Designing a nanobody against a Nocardia ninae haem-binding protein

The target is the haemophore haem-binding domain-containing protein of Nocardia ninae.

Target sequence: MQYHRVLAGILTIATLTLTGPALGAAHAAPPPVNKEEVKTCVNQELKDNNNRDYRVTDGELETLIKIVDAEIDKPRKSLNKAELKALRESVESQMRKQMPEASADSIDRIVENLPHYILDCVARARNKN

Starting nanobody, numbered sequentially along the chain: QVQLQESGGGLVQAGGSLRLSCAASGTLLFLYPMGWYRQAPGKEREFVATINDGDITNYADSVKGRFTISRDNAKNTVYLQMNSLKPEDTAVYYCAVERRYRKEFGYWGQGTQVTVSS

Co-folded model of the target and the binder:
């Protein structure tokens, strides 16, 4: 992994380090993703595709936004089919827990779509650098 | 938003080969079925090849055995390898991302011209 970070914290050495290479090392961990950017991206996808890919009420939409917030806070290691499967299982579990009145059709359509929005939005946020 | 950019078209002699590429941004191609379509002047756009999210491929009869669709998830790119090209393969080639519930309203690239001379 390339160096991308500089040392934080003690700026008492501000005048002596100005010319040296900044040796911030991002060891093995993926770059942080801007979680607020991802949440905004996913929430927009949810709103834009309501009444097109699925149909949910405003109350159900608010609950889905909370489910998304929780999912975005979790670490993501890769953007692949295994992660997609895990997301689908997590979203379905949370919908059954938090939206027990939702129809089977609504659950099926959200479980198919929302994980795609999440993965697409994470990928977009990571590629911005 | 979602952008698809085709490349690799051009002029080639009959019997030759070309490899088309479709690079995507704003979406992860492995999540969706992808397809190649083509349109010759004065004709309707026609199906060429698809690859679904399970990597199952399908081809139009006219290209089966000569064309191969594939993808590279690391590059977020789908390819069309075109071998044994014929003059009737001359067309603008488009890649498309199909959503499972909106097959009629997928995202399309701007197209790349393939011209096969005799």
């Amino acid at each position: 992994m390339q160096y991308h970070r500089v040392l934080a914290g003690i700026l008492t050495i501000a005048t002596l380090t100005l010319t040296g290479p900044a040796l911030g090392a991002a060891h093995a961990a993926p770059p942080p993703v801007n979680k607020e950017e991802v949440k905004t991206c996913v929430n927009q996808e949810l709103k834009d595709n309501n009444n097109r890919d699925y149909r949910v009420t405003d109350g159900e939409l608010e609950t889905l936004i909370k489910i998304v917030d929780a999912e975005i806070d979790k670490p993501r290691k890769s953007l692949n089919k295994a992660e997609l499967k895990a997301l689908r299982e997590s979203v379905e579990s949370q919908m059954r827990k938090q939206m027990p009145e939702a129809s089977a059709d609504s659950i099926d359509r959200i479980v198919e779509n929302l994980p795609h929005y999440i993965l697409d939005c994470v990928a977009r946020a990571r590629n911005k650098n | 938003q979602v952008q698809l950019q085709e490349s690799g078209g051009g002029l080639v002699q009959a019997g030759g080969s070309l490899r088309l590429s479709c690079a995507a941004s704003g979406t992860l191609l492995f999540l969706y079925p992808m397809g190649w379509y083509r349109q010759a002047p004065g004709k309707e756009r026609e199906f060429v090849a698809t690859i679904n999210d399970g990597d199952i491929t399908n081809y139009a009869d006219s290209v089966k055995g000569r064309f191969t669709i594939s993808r590279d998830n690391a590059k977020n790119t789908v390819y069309l390898q075109m071998n044994s090209l014929k003059p009737e393969d001359t067309a603008v080639y488009y890649c498309a991302v199909e959503r499972r519930y909106r097959k009629e309203f997928g995202y399309w690239g701007q197209g790349t011209q393939v011209t096969v001379s005799s």

All structures and outcomes here are computed predictions, and no binding was measured.

Q: The binder's Phe30 rests against target Leu79, Asn80 and Lys81, while its Arg100 forms a salt bridge with target Glu112. What happens with Phe30Ile and Arg100Pro together?

A: The modelled interface deteriorates sharply, and the candidate cannot be placed reliably. A smaller side chain at 30, the lost charge or proline's rigid backbone could each be responsible.

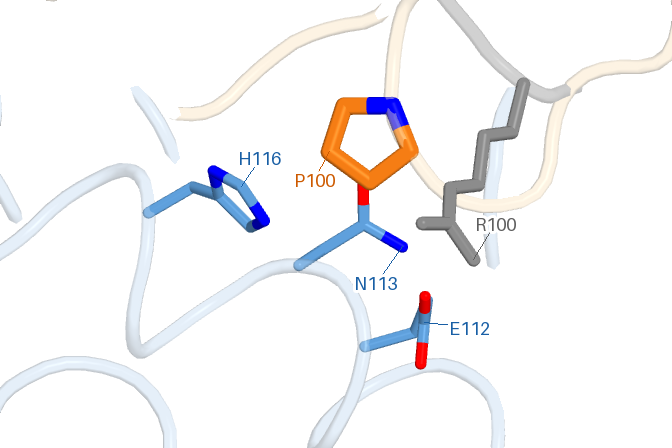
Arg100Pro near target Glu112, Asn113 and His116, with the old side chain gray, the new one orange and target residues blue. In every panel, a dashed line is a polar contact in that particular model; some don't hold up in repeat predictions, and the text doesn't count them.

Q: Binder Tyr32 touches target His116 and hydrogen-bonds to Asp120, and binder Arg99 hydrogen-bonds to target Asn49. How do Tyr32Phe and Arg99Asp fare?

A: The predicted effect is strongly negative, with no dependable pose. Phenylalanine lacks the hydroxyl for hydrogen bonding, and aspartate reverses a charge near acidic target residues. Either might be costly.

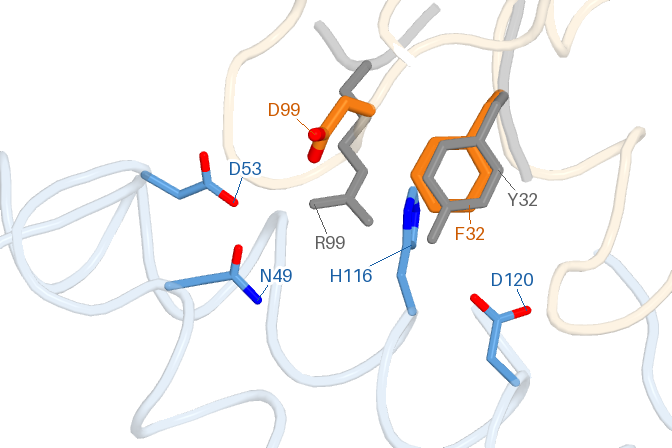
Arg99Asp and Tyr32Phe, overlaid on the earlier pose, with target Asn49, Asp53, His116 and Asp120.

Q: Binder Gly26 and Asp53 make backbone hydrogen bonds to target Arg124 and Lys81, respectively. What comes of Gly26Pro with Asp53Trp?

A: The pair is predicted to be very harmful, leaving the binder's position uncertain. Backbone bonds depend on loop shape, which a stiff proline or bulky tryptophan may distort.

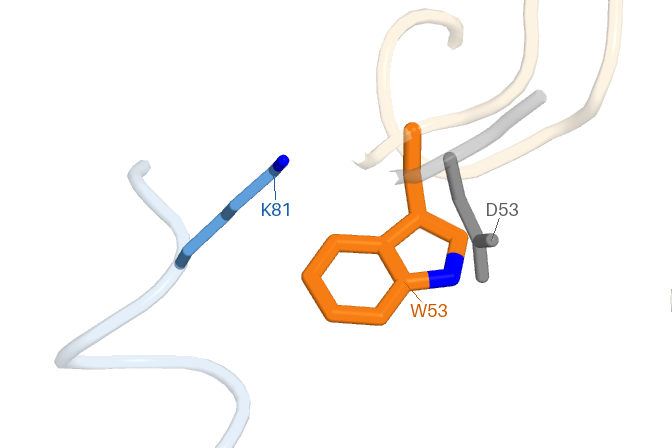
Asp53Trp, overlaid on the earlier pose, with target Lys81.

Q: What does Phe30Val alone do, replacing the binder's ring beside target Leu79, Asn80 and Lys81?

A: The modelled interaction gets weaker. Valine only grazes Leu79 and Lys81, and the binder shifts, its Leu31 gaining contact with target Asn80 and a backbone hydrogen bond to His116. Valine is hydrophobic but probably too short to cover this patch.

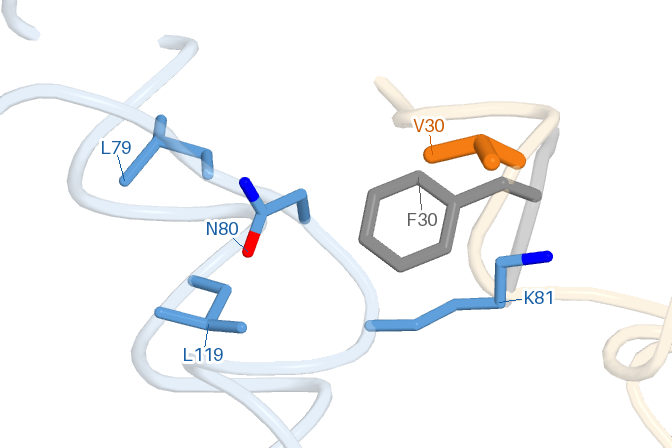
Phe30Val with target Leu79, Asn80, Lys81 and Leu119.

Q: In the binder's CDR3 loop, Arg100 pairs with target Glu112 but lies near the like-charged Arg88, and Tyr101 touches target Asp53, Glu112 and Asn113. What about Arg100His with Tyr101Arg?

A: The modelled interface improves, and this candidate becomes the baseline. His100 hydrogen-bonds to target Asn49 and Asp53, while Arg101 sits near target Arg109. Binder Arg99 gains a salt bridge to target Asp120, and binder Arg102 escapes the like charge of target Arg52. The loop seems to find better polar partners overall, though neither mutation can be credited alone.

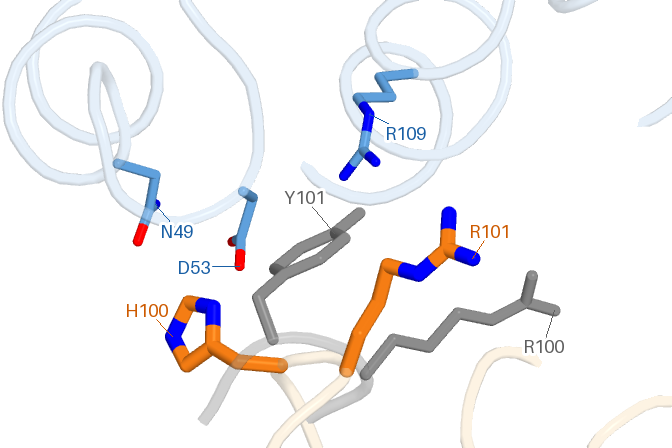
Arg100His and Tyr101Arg, with the old binder overlaid on the new pose, beside target Asn49, Asp53 and Arg109.

Q: Binder Asp55 forms a salt bridge with target Lys81. How does Asp55Asn compare with the baseline?

A: It is far inferior by the score. Asn55 keeps no lasting contact with the target, and the pose moves. Since asparagine is nearly the same size as aspartate, the negative charge is probably what matters.

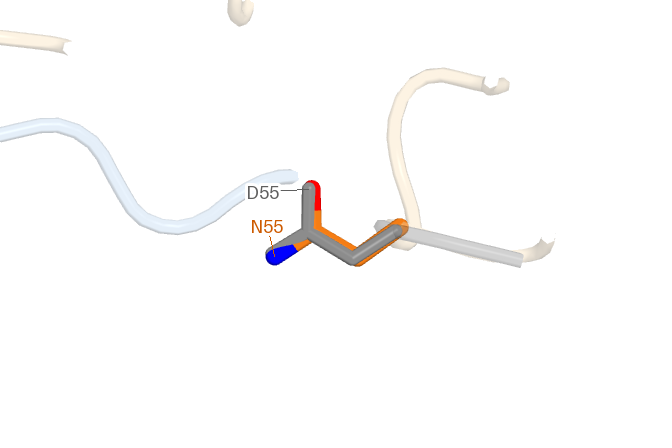
Asp55Asn, with the old binder overlaid on the new pose and no target residue near enough to draw.

Q: Binder Phe30 lies against target Leu79, Asn80 and Lys81, and binder His100 bonds to target Asn49 and Asp53. What follows from Phe30Ser and His100Arg?

A: The modelled interaction gets much weaker, and no trustworthy arrangement emerges. Serine gives up the ring's broad surface, while restoring arginine may undo histidine's bonds. Their separate effects are unknown.

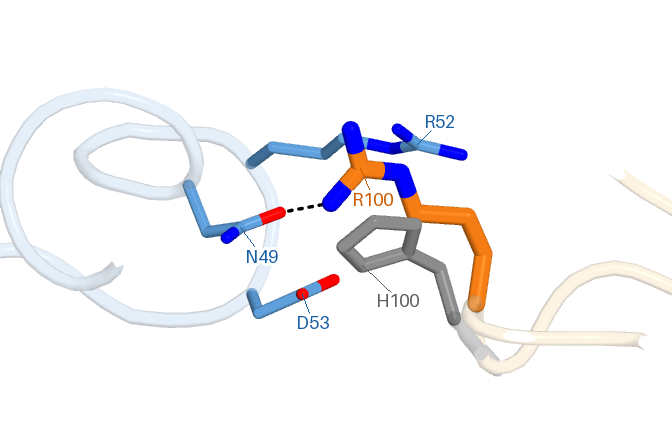
His100Arg with target Asn49, Arg52 and Asp53.

Q: Binder Leu31 nestles against target Leu84, His116 and Leu119. What does Leu31Met do?

A: It is predicted to be helpful and joins the baseline. Methionine touches the same residues, so the contacts alone do not explain the gain. Its longer, more flexible side chain may fit this largely hydrophobic surface more closely.

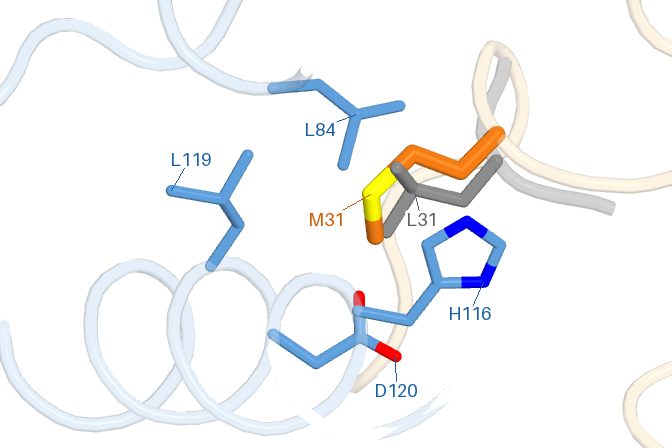
Leu31Met with target Leu84, His116, Leu119 and Asp120.

Q: Binder Gly54 has no consistent contact with the target. What is the effect of Gly54Asp?

A: The predicted effect is neutral, and the baseline stays. The aspartate only brushes target Lys81, perhaps adding little because binder Asp55 already pairs with that lysine.

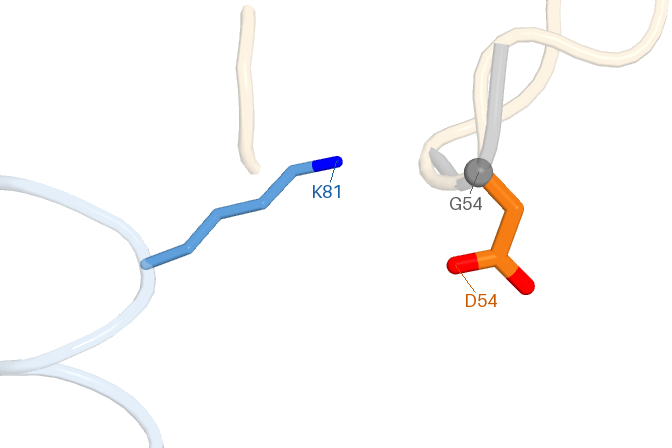
Gly54Asp with target Lys81.

Q: Binder Asp53 has a backbone hydrogen bond to target Lys81. In the current baseline, binder Arg101 leans on target Arg109 and forms a salt bridge with Glu112. How do Asp53Thr and Arg101Glu fare?

A: They are predicted to be harmless together, but bring no gain and are not kept. Thr53 preserves the backbone bond, which needs no particular side chain. Glu101 makes only faint contact with target Glu112 and Asn113, and binder His100 stops packing against target Asp53. With both charges nearby on the target, reversing the charge at 101 may trade one repulsion for another.

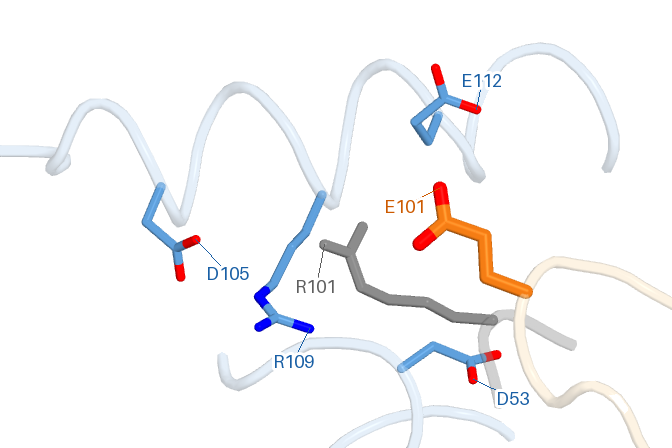
Arg101Glu with target Asp53, Asp105, Arg109 and Glu112.

Q: Binder Glu98 makes no sustained contact with the target. What happens with Glu98Lys?

A: This candidate is superior by the score and becomes the baseline. Lys98 has no regular partner on the target either, so direct contacts offer no explanation. An indirect effect on CDR3's shape or overall charge is possible.

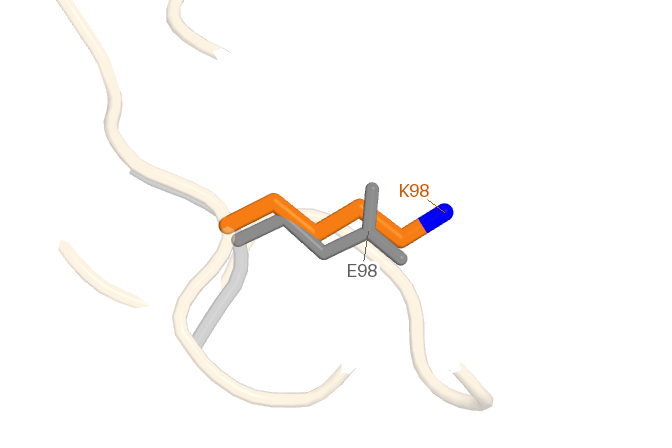
Glu98Lys, with no target residue near enough to draw.

Q: Binder Gly26 bonds through its backbone to target Arg124. Binder Leu28 does the same with target Asp120 and packs against Leu79, Leu119 and Ala123. What do Gly26Tyr and Leu28His do?

A: The modelled interface deteriorates badly, with no credible placement of the binder. Polar histidine may suit leucine's greasy niche poorly, or tyrosine may crowd the loop where glycine fits.

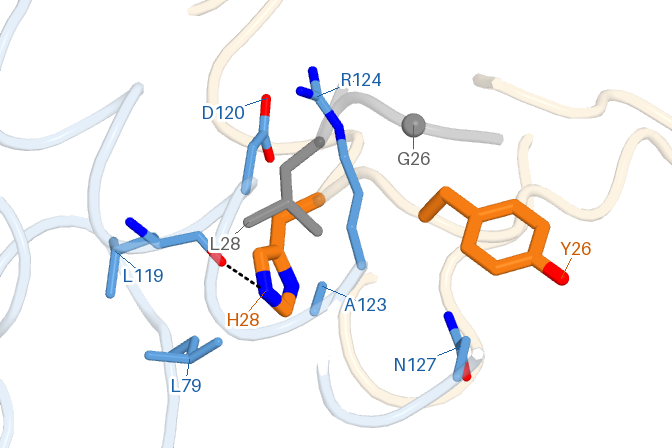
Gly26Tyr and Leu28His with target Leu79, Leu119, Asp120, Ala123, Arg124 and Asn127.

Q: Binder Thr27 hydrogen-bonds to target Asp120. What comes of Thr27Tyr?

A: The predicted effect is strongly negative. Tyrosine lies against target His116 instead, the pose shifts, and the salt bridges from binder Asp55 to target Lys81 and from binder Arg99 to target Asp120 disappear. The ring is probably too large for threonine's place, so one new contact costs several established ones.

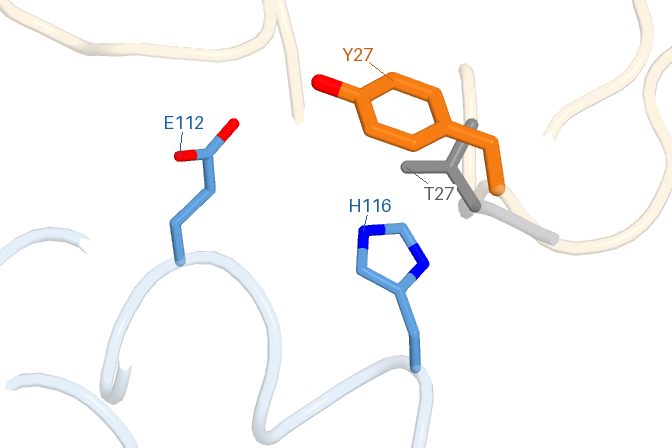
Thr27Tyr, with the old binder overlaid on the new pose, beside target Glu112 and His116.

Q: Binder Phe30 now touches target Leu84 as well as Leu79, Asn80 and Lys81, and binder Arg99 forms salt bridges with target Glu45 and Asp120. What about Phe30Gln with Arg99Val?

A: The candidate is greatly inferior by the score and has no reliable pose. It sacrifices both aromatic packing and a well-paired positive charge, and either loss could account for the result.

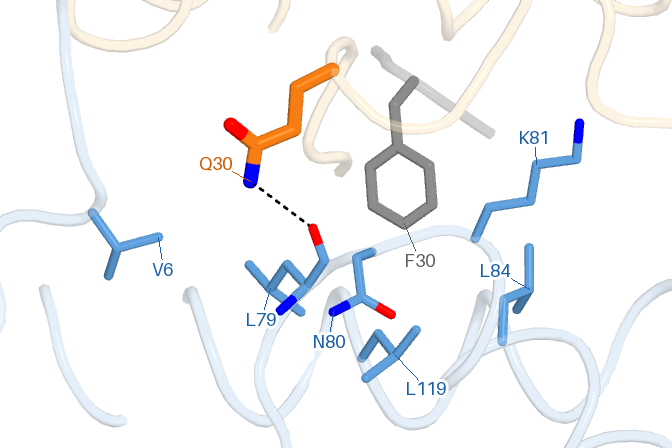
Phe30Gln with target residues including Leu79, Asn80, Lys81, Leu84 and Leu119.

Q: Binder Arg102 forms a salt bridge with target Glu112 while touching the like-charged Arg109. How does Arg102Asn fare?

A: The modelled interface is about as good as before, and the baseline stands. Asn102 has no persistent target contact, and binder Lys103 comes near target Arg52. Losing an attraction and a repulsion together may roughly balance out.

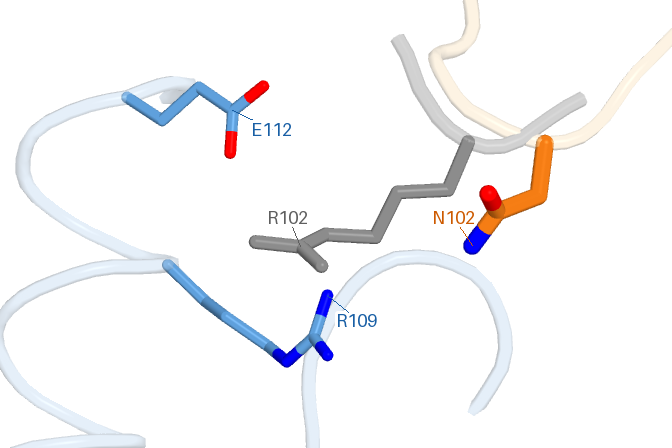
Arg102Asn with target Arg109 and Glu112.

The best design carries Leu31Met, Glu98Lys, Arg100His and Tyr101Arg. It is far superior to the starting nanobody by the score, and its interface is predicted with confidence.

Final sequence: QVQLQESGGGLVQAGGSLRLSCAASGTLLFMYPMGWYRQAPGKEREFVATINDGDITNYADSVKGRFTISRDNAKNTVYLQMNSLKPEDTAVYYCAVKRHRRKEFGYWGQGTQVTVSS

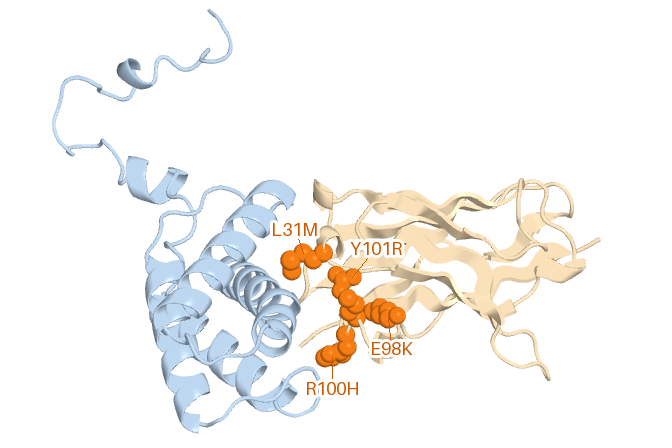
The final complex, with the target pale blue, the binder pale orange and side chains that differ from the start shown as orange spheres.

The predictions favor a binder whose CDR1 loop covers the target's hydrophobic patch around Leu79, Leu84 and Leu119. That means a large ring at binder position 30, methionine in preference to leucine at 31, and leucine retained at 28. Beside this patch, target Asp120 takes hydrogen bonds from the binder's small Thr27, its Tyr32 and its Leu28 backbone, while binder Gly26 bonds to target Arg124. Positions 26, 28 and 32 were changed only in paired mutations, so their individual needs are less certain.

Around this core, the models favor a negative charge at binder 55 for target Lys81. The best design also has arginine at 99 for target Glu45 and Asp120, histidine at 100 for target Asp53 (introduced with arginine at 101), and lysine at 98, whose benefit remains unexplained. Binder positions 53, 54, 101 and 102 appear to tolerate some change. The predictions argue most clearly against shrinking Phe30, neutralizing Asp55 or putting a bulky ring in place of Thr27.